# Tuning an antibody against an archaeal HEPN domain-containing protein

Our target was a HEPN domain-containing protein from Archaea: MNAESHLKRGKEIRKSIDLLKSDKDHTSSIVELTYGCSMHYIAYGCETRFGAHKDIHTGLQRFLRERDEEEIAIAFGRLETIRHGRWYGGKGNGETVDEVLKILNQIIRWANED

Our starting antibody Fv, numbered sequentially along each chain, was: VH: EVKLHQSGAELVNPGASVKISCKAPGYTFTFFDMEWVKQRPGHGLEWIGEIDSFLNKLNYNEKFKDKATFTADTSSNTAYMQLSSLTSDDSAVYYCAKNDLQYWGQGTTVTVSS VL: DIELTQSPSSMYASLGERVTITCKASQDYIDLMNWFQQKPGKSPKTLIYHADQLNDGVPSRFSGSGSGQDYSLIISSLEFEDMGIYYCLQLGRRYATFGGGTKLELK

Here is the predicted structure of the unmutated complex.
């Protein structure tokens, strides 16, 4: 998938998140959509910066750190932690949604390189 | 809704330093972020920069990187901006903001006397 | 660097009128456009977040739209308390750019 297709897909998923985010009954769906959305924006941002990206999550944090993108590696790592832990429920659903949306916004800002 | 509370107005001498605080009560993320903005009468707004201690993010606008220093105390949900080597050009209203400038503090007026 | 061209710089409008304020980015943009209002002597108040998301506590007469380079703030029916200066704003990775502002005055 090329960079423009990743950006397009990321924007599509983001609109789906916007429809759901006001209702905490959709926390698990928002977490999954945010995770998938973030991967598309990361792929776009990596392609525009480095001419290369990863289409899958495996080794993505390492790929980013090897290219001095520690900030985004930390952000994606946190999304992975939340995604793995969401079923246990250590926090309220509203706090989880706020956190994953904040992380996504940081990734989108990064992908919007100038 | 997030309410940000800034420290009070400052009247300072040229060459001095000032430290402005911004407290974000009742809201705790893994991340603690704060953005800072300058506004002078008759001028537009200027983004000074941002801090996020979890992401190891510390970004300064090039114009302000020798002027402003950001710190944060996540245990008290308080961010600080120190302005050094003050001149009359530093006389302004300074705002903190959070969540990508979604929520704004009330402003802190800094007046640098002649 | 992305530049924001906001128009008009000022305008007069009547109560109940539909008001449109525009913001044009110098290059394609990934929908991180905010709109905020500032009244004299007051702090900014963000109205629209991420191009089209209504911020908490903002009346539903405010809306935003746009993508790419062209963004709009719309007031569907102007009220007296809507007088003030309106700004567009975008955040990049290491900078933020503000529009020049639009002063909205009662006709």
């Amino acid at each position: 998938m090329n960079a423009e297709s990743h950006l397009k897909r990321g924007k599509e998923i983001r609109k789906s998140i916007d429809l759901l985010k006001s209702d905490k009954d959709h926390t698990s769906s928002i977490v999954e959509l945010t995770y998938g959305c973030s991967m598309h924006y990361i792929a776009y941002g990596c392609e525009t910066r480095f001419g290369a990206h990863k289409d899958i999550h495996t080794g993505l944090q390492r790929f980013l750190r090897e290219r001095d993108e520690e900030e985004i590696a930390i952000a994606f790592g946190r999304l992975e932690t939340i995604r793995h832990g969401r079923w246990y429920g250590g926090k309220g659903n509203g706090e989880t949604v706020d956190e994953v949306l904040k992380i996504l916004n940081q990734i989108i800002r990064w992908a919007n390189e100038d | 809704e997030v309410k940000l509370h800034q420290s009070g107005a400052e009247l300072v001498n040229p060459g001095a330093s000032v430290k402005i605080s911004c407290k974000a009560p009742g809201y705790t993320f893994t991340f603690f972020d704060m953005e800072w903005v300058k506004q002078r009468p008759g001028h537009g707004l200027e983004w000074i920069g941002e801090i996020d201690s979890f992401l190891n993010k510390l970004n300064y606008n090039e114009k302000f990187k020798d002027k402003a220093t950001f710190t944060a105390d996540t245990s008290s949900n308080t961010a600080y901006m120190q302005l050094s080597s003050l001149t009359s050009d530093d006389s302004a209203v300074y705002y903190c903001a959070k969540n990508d400038l979604q929520y704004w503090g009330q402003g802190t007026t800094v007046t640098v006397s002649s | 660097d992305i530049e924001l061209t906001q128009s008009p710089s000022s305008m007069y409008a009547s109560l109940g009128e539909r008001v449109t304020i525009t913001c044009k980015a110098s290059q394609d943009y990934i929908d991180l456009m905010n709109w905020f209002q500032q009244k004299p002597g007051k702090s900014p108040k963000t109205l629209i977040y991420h191009a089209d998301q209504l911020n908490d506590g903002v009346p539903s007469r405010f809306s935003g739209s746009g993508s790419g380079q062209d963004y709009s703030l719309i007031i569907s029916s102007l009220e007296f308390e809507d007088m003030g200066i309106y700004y567009c704003l975008q955040l990049g990775r290491r900078y933020a750019t503000f529009g020049g502002g639009t002063k909205l005055e009662l006709k």

Every structure and binding outcome here was predicted by modelling, not measured.

## Round 1: light-chain Asp52Thr

Let us begin in CDR-L2 with light-chain Asp52Thr. The original aspartate sat close to another negative charge, the target's Asp18.

The mutation was predicted to be helpful, and this design became the current lead. Threonine formed a hydrogen bond with that same Asp18, so the likely gain came from exchanging repulsion for a favorable polar contact.

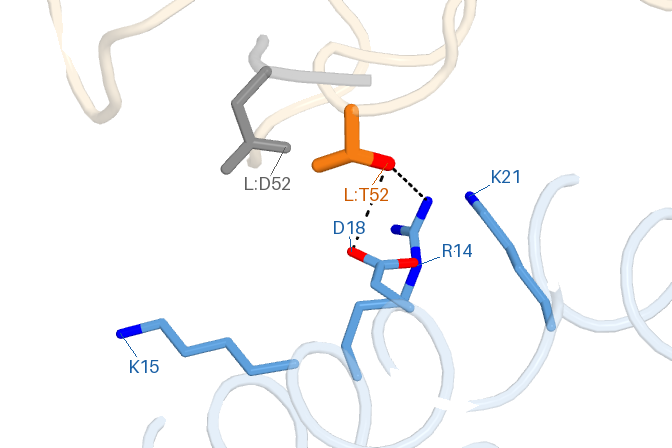
Light-chain Asp52Thr, with the old side chain in gray, the new one in orange, and target Arg14, Lys15, Asp18 and Lys21 in blue. The close-ups each come from a single predicted structure, whose polar contacts are dashed; the text counts only contacts that most of the models share.

## Round 2: heavy-chain Asn56Ser

Over in CDR-H2, heavy-chain Asn56Ser shortened a residue that rested against target Ile74.

The design ranked about the same, so the current lead stayed. Serine only grazed the isoleucine, which suggested that this bit of packing had contributed little.

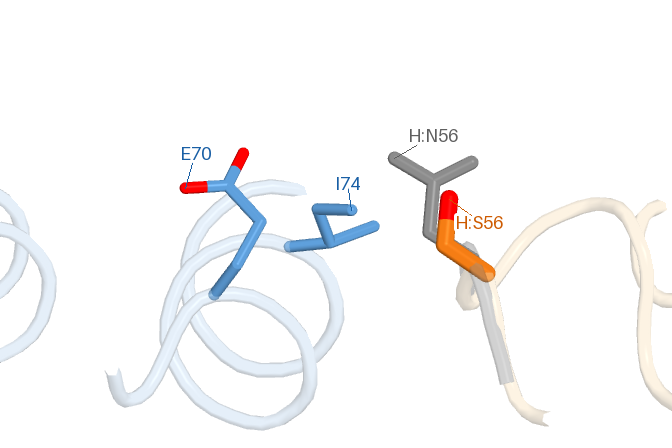
Heavy-chain Asn56Ser beside target Glu70 and Ile74.

## Round 3: heavy-chain Asn99Pro

Heavy-chain Asn99Pro took us into CDR-H3, where the asparagine had just brushed target Lys102.

This variant was a poorer predicted binder and was dropped. Proline made no lasting target contact. Despite some new contacts elsewhere, neighboring heavy-chain Asp100 lost its hydrogen bond to target Gln106, and heavy-chain Lys57 its salt bridge to target Glu71. Proline restricts the backbone, so it may have disturbed how the loop presented other residues.

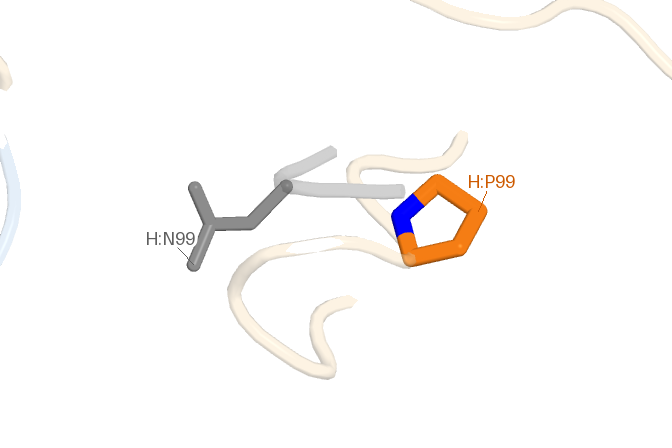
Heavy-chain Asn99Pro, with the old binder superimposed on the new pose.

## Round 4: heavy-chain Phe54Glu, Leu55Arg and Asn56His; light-chain Leu32Phe

Heavy-chain Phe54Glu, Leu55Arg and Asn56His rewrote a stretch of CDR-H2 that lay against target Ile74, Ala75, Arg78 and Gln106. In CDR-L1, light-chain Leu32Phe enlarged a residue touching target Ile108 and Arg109.

The combination scored far below the current lead and was discarded. The complex could not be modelled reliably, leaving no new contacts to inspect. Charges on a partly hydrophobic surface, or crowding by the new ring, were possible causes, but no single mutation could be blamed.

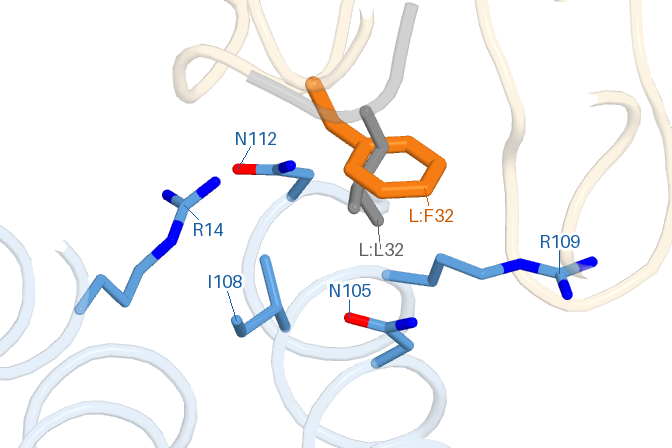
Light-chain Leu32Phe among target Arg14, Asn105, Ile108, Arg109 and Asn112.

## Round 5: heavy-chain Glu50Met and Leu55Ala; light-chain Ile30Ala and Leu91Ile

Heavy-chain Glu50Met replaced a salt-bridge partner of target Arg109, while Leu55Ala shortened a residue in the CDR-H2 stretch we just saw. Light-chain Ile30Ala changed a CDR-L1 residue nestled against target Leu7, Tyr41, Ala111 and Asn112, and light-chain Leu91Ile altered a CDR-L3 contact with target Arg109.

Together they were predicted to be very harmful, and none was kept. No trustworthy pose emerged. Removing both an acid and hydrophobic bulk plausibly cost too much, though the effects could not be separated.

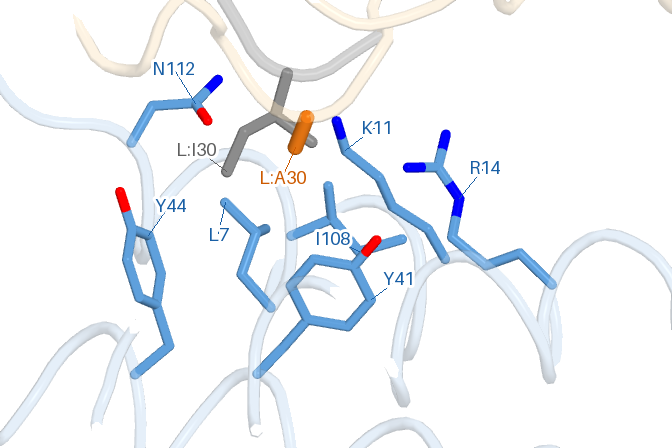
Light-chain Ile30Ala with nearby target residues, including Leu7, Tyr41, Tyr44 and Asn112.

## Round 6: light-chain Tyr29Arg and Gln53Ser

Now consider light-chain Tyr29Arg in CDR-L1, paired with Gln53Ser in CDR-L2. The tyrosine had leaned on target Asn112, and the glutamine on target Lys21.

The pair ranked better and entered the current lead. Arginine reached the target's acidic C-terminal tail, making a hydrogen bond to the Glu113 backbone and a salt bridge with Asp114. Serine hydrogen-bonded to target Asp18. Both suited their acidic surroundings, and either or both could have supplied the gain.

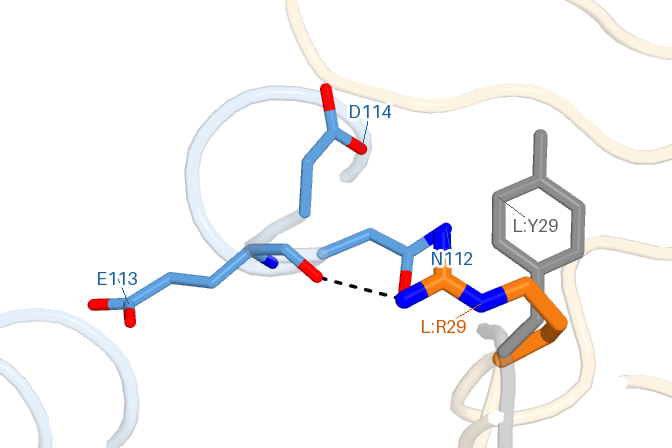
Light-chain Tyr29Arg beside target Asn112, Glu113 and Asp114.

## Round 7: light-chain Leu91Asn

Light-chain Leu91Asn put a polar side chain of similar size into CDR-L3. The leucine had lain against target Arg109, with a backbone hydrogen bond to target Asn112.

It ranked worse, and leucine stayed. Asparagine made a backbone hydrogen bond to target Arg109, but the pose shifted and heavy-chain Glu50 lost its salt bridge to that arginine. Remember that arginine has a hydrocarbon stem as well as a charge; packing by leucine may have helped hold it in place.

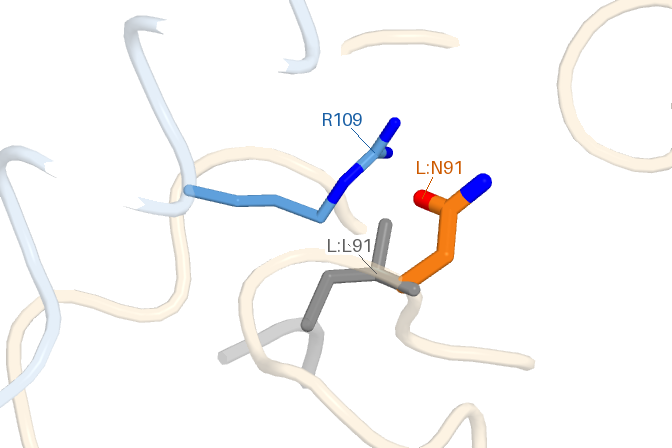
Light-chain Leu91Asn next to target Arg109.

## Round 8: heavy-chain Asp52Asn

Heavy-chain Asp52Asn neutralized a CDR-H2 residue that hydrogen-bonded to target Gln106.

The mutation was predicted to be harmless, though it was not adopted. Asparagine found no regular partner on the target, so that hydrogen bond appeared dispensable.

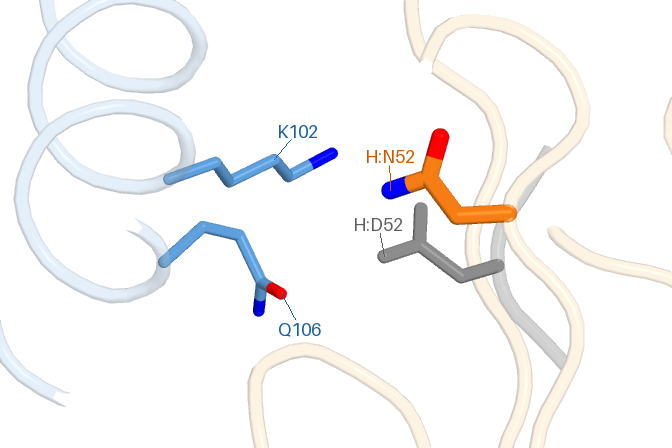
Heavy-chain Asp52Asn with target Lys102 and Gln106.

## Round 9: light-chain Arg93Asp

What about reversing a charge? Light-chain Arg93Asp replaced a CDR-L3 arginine that formed salt bridges with the target's Glu69 and Glu71 but also sat near its Arg49. It touched target Trp110 as well, and its backbone bonded to target Arg109.

The variant scored level with the current lead, which was retained. Aspartate paired with target Arg49 and preserved the tryptophan contact and backbone bonding, while approaching the like charge of target Asp114. This mixed surface apparently offered either charge both attraction and repulsion.

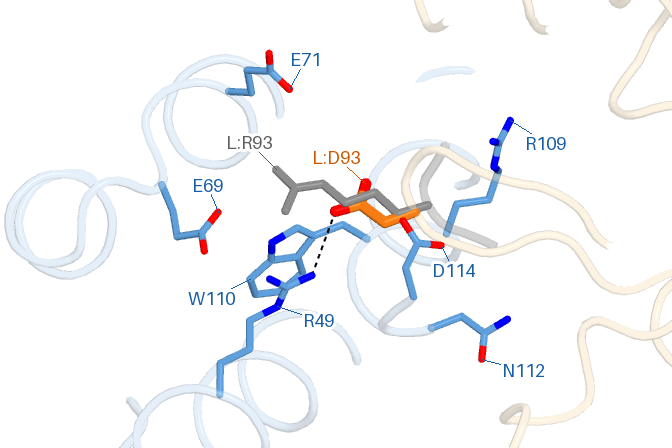
Light-chain Arg93Asp among target Arg49, Glu69, Glu71, Arg109, Trp110 and Asp114.

## Round 10: heavy-chain Asp33Glu; light-chain Arg29Lys

Here both mutations conserved charge. Heavy-chain Asp33Glu lengthened the CDR-H1 acid paired with target Lys102, and light-chain Arg29Lys changed the residue holding target Glu113 and Asp114.

The result was a poorer predicted binder and was set aside. Glutamate scarcely reached its predecessor's partner, and the new lysine contacted target Asn112 instead of the acidic residues. Losing either salt bridge might have been responsible. Notice that keeping a charge did not keep its geometry.

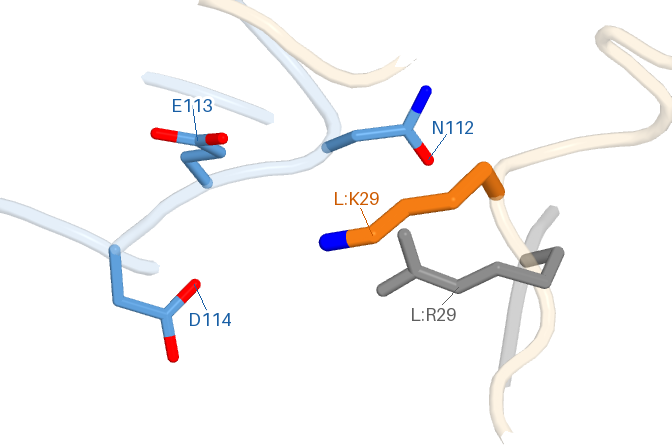
Light-chain Arg29Lys near target Asn112, Glu113 and Asp114.

## Round 11: heavy-chain Phe31Ile

Heavy-chain Phe31Ile exchanged a CDR-H1 ring that rested on target Glu99 and Lys102.

The ranking hardly moved, and the current lead stood. Isoleucine settled against target Lys102 and Ile103, suggesting that this site did not require an aromatic residue.

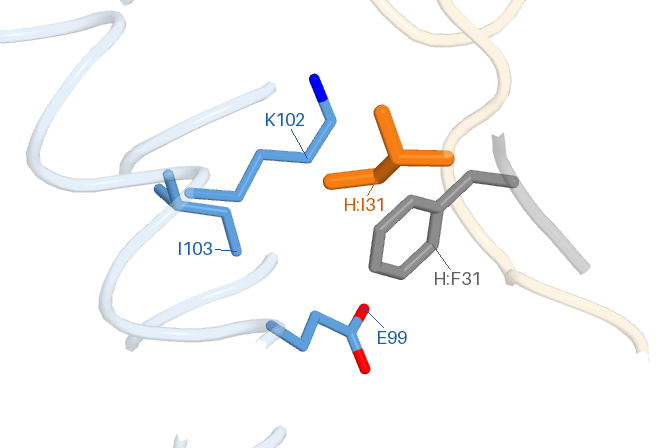
Heavy-chain Phe31Ile with target Glu99, Lys102 and Ile103.

## Round 12: heavy-chain Phe54Ile

Heavy-chain Phe54Ile made the same exchange in CDR-H2, where the ring touched target Ala75 and Arg78.

This too was predicted to be harmless and was not carried forward. Isoleucine met target Glu99 and Ile103 instead, so one patch of packing seemed about as useful as the other.

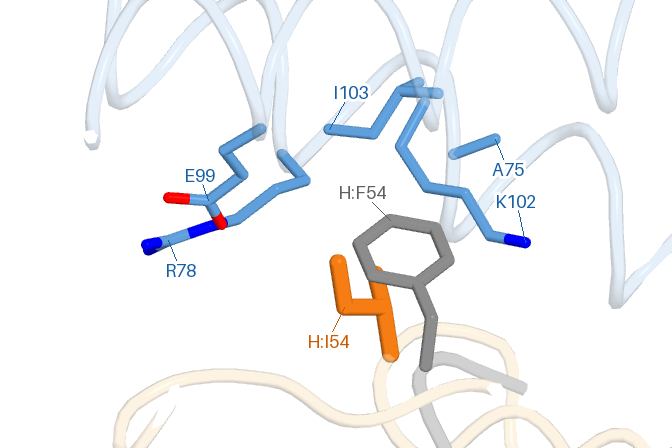
Heavy-chain Phe54Ile among target Ala75, Arg78, Glu99 and Ile103.

## Round 13: heavy-chain Phe31Tyr; light-chain Leu32Arg, Asp56Glu and Gly92Phe

Heavy-chain Phe31Tyr added a hydroxyl to the ring beside target Glu99 and Lys102. Light-chain Leu32Arg introduced a charge where leucine met target Ile108, Arg109 and Asn112, and light-chain Asp56Glu lengthened a CDR-L2 residue that skimmed target Ser22. Light-chain Gly92Phe added a ring where the CDR-L3 backbone bonded to target Arg109.

The design ranked far worse and went no further. Its placement on the target was too uncertain to interpret. A positive charge or a bulky ring near target Arg109 could have been disruptive, but neither was tested alone.

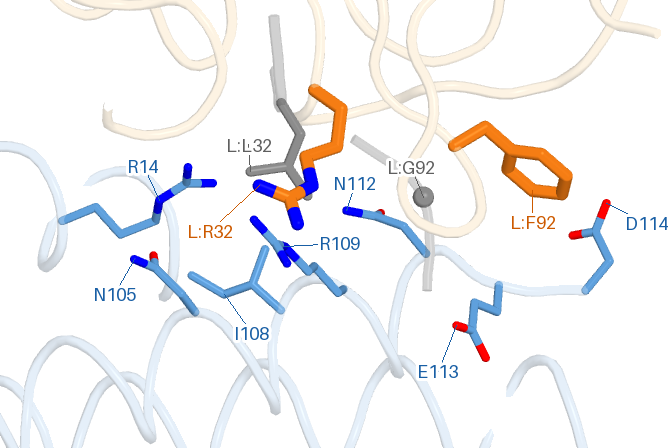
Light-chain Leu32Arg and Gly92Phe with target residues including Ile108, Arg109 and Asn112.

## Round 14: heavy-chain Glu50Gln and Leu55Ile; light-chain Ile30Pro and Ser53Leu

Heavy-chain Glu50Gln neutralized a partner of target Arg109, and heavy-chain Leu55Ile reshaped a contact with target Glu71 and Gln106. Light-chain Ile30Pro changed the residue against target Leu7, Tyr44, Ala111 and Asn112, while light-chain Ser53Leu replaced a hydrogen-bond partner of target Asp18.

This set scored far below the current lead and was rejected. Proline still packed extensively, but glutamine lost the salt bridge, the new leucine lost the hydrogen bond, and the new isoleucine kept only target Glu71. The missing polar contacts or proline's backbone constraint may have been responsible.

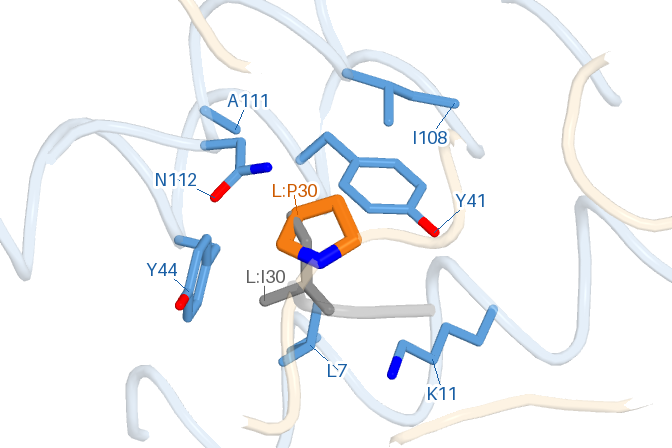
Light-chain Ile30Pro among target Leu7, Tyr41, Tyr44, Ile108, Ala111 and Asn112.

## Round 15: heavy-chain Phe31Val, Phe54Lys and Asp100Glu; light-chain Asn55Gln

Heavy-chain Phe31Val and Phe54Lys replaced the ring on target Glu99 and Lys102 and the ring on target Ala75 and Arg78, respectively. Heavy-chain Asp100Glu lengthened a CDR-H3 acid paired with target Arg109. Light-chain Asn55Gln altered a CDR-L2 residue with no consistent target contact.

The combination was a better predicted binder, and all four mutations joined the current lead. Glutamate lay against target Asn105 without the former salt bridge, and the other new residues made no persistent contact. Light-chain Arg93 gained packing on target Arg109, but the contacts did not really explain the improvement.

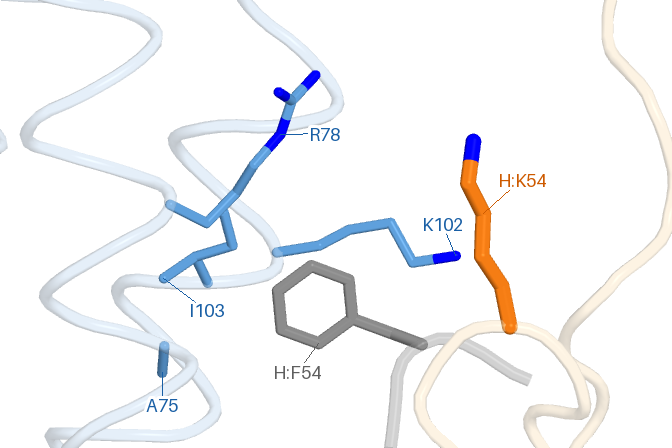
Heavy-chain Phe54Lys with target Ala75, Arg78, Lys102 and Ile103.

## Round 16: heavy-chain Thr28Ser and Asp33Asn

Back in CDR-H1, heavy-chain Thr28Ser changed a residue without a regular target partner, and heavy-chain Asp33Asn neutralized the acid paired with target Lys102.

The two ranked about even with the current lead and were not retained. The salt bridge disappeared, while heavy-chain Val31 and Phe32 gained packing on target Asp98, perhaps compensating. Looking back, this hinted that light-chain Arg29Lys had been the costlier mutation in round 10, without proving it.

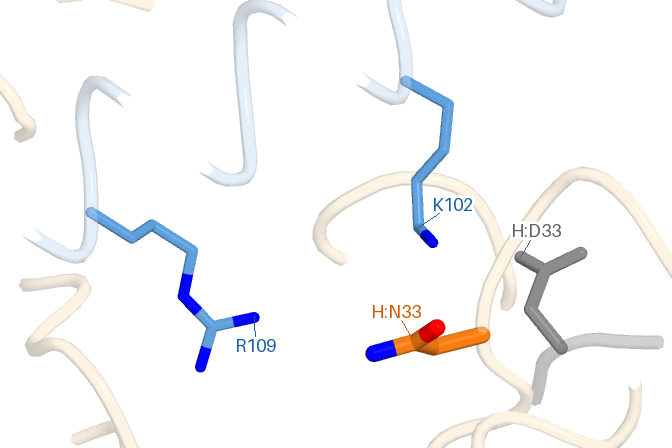
Heavy-chain Asp33Asn near target Lys102 and Arg109.

## Round 17: light-chain Ile30Gly

Light-chain Ile30Gly removed the side chain lying among target Leu7, Tyr41, Tyr44, Ala111 and Asn112.

It was predicted to be very harmful, so isoleucine remained. Glycine made no stable contact and the pose shifted. Light-chain Arg29 lost its hydrogen bond to target Glu113, and light-chain Asp31 its salt bridge to target Lys11. The isoleucine probably anchored CDR-L1, although glycine's flexibility could also have unsettled the loop.

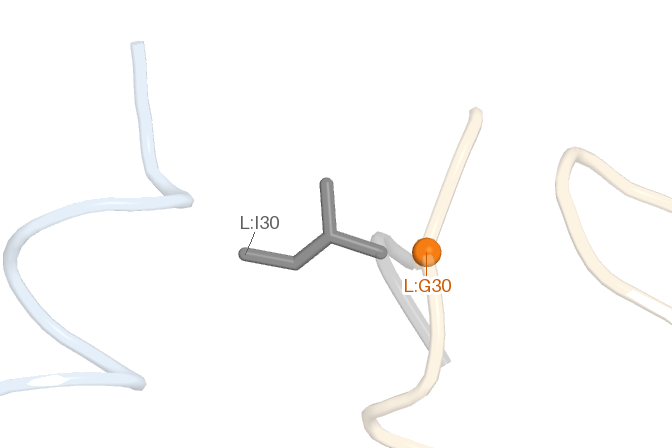
Light-chain Ile30Gly, with the old binder overlaid on the new pose.

## The final design and what the predictions favored

The best design came from round 15 and ranked far better than the start. It carried light-chain Tyr29Arg, Asp52Thr, Gln53Ser and Asn55Gln, with heavy-chain Phe31Val, Phe54Lys and Asp100Glu.

Its sequence was: VH: EVKLHQSGAELVNPGASVKISCKAPGYTFTVFDMEWVKQRPGHGLEWIGEIDSKLNKLNYNEKFKDKATFTADTSSNTAYMQLSSLTSDDSAVYYCAKNELQYWGQGTTVTVSS VL: DIELTQSPSSMYASLGERVTITCKASQDRIDLMNWFQQKPGKSPKTLIYHATSLQDGVPSRFSGSGSGQDYSLIISSLEFEDMGIYYCLQLGRRYATFGGGTKLELK

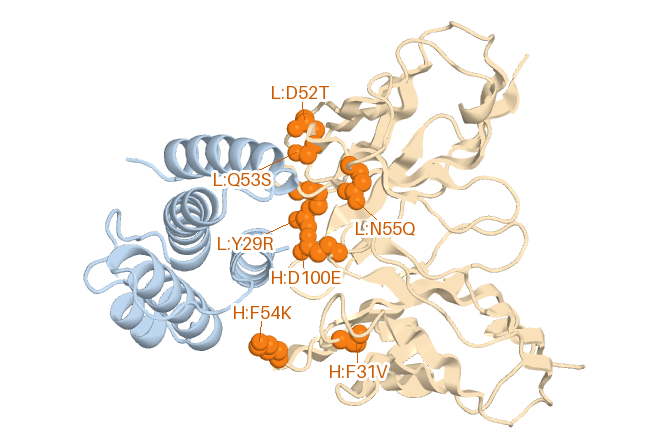
The whole final complex, with the target in pale blue, the binder in pale orange and side chains that differ from the start as orange spheres.

So what did this target want? The predictions favored a hydrophobic anchor, light-chain Ile30, against target Leu7, Tyr41 and Tyr44. Around target Arg109, they favored keeping the acid of heavy-chain Glu50 along with light-chain Leu32, Leu91 and Gly92, though of these only Leu91 was changed alone. Near target Asp18, they preferred small, neutral hydrogen-bonding residues at light-chain 52 and, less certainly, 53. Toward the acidic tail, arginine appeared the best choice tried at light-chain 29.

The predictions left room for variation at heavy-chain 31, 52, 54 and 56, and for either charge at light-chain 93. They argued against stripping the anchor, facing target Asp18 with an acid, making light-chain 91 polar or putting proline at heavy-chain 99. More tentatively, they also disfavored adding bulk or positive charge at light-chain 32 and 92, beside target Arg109.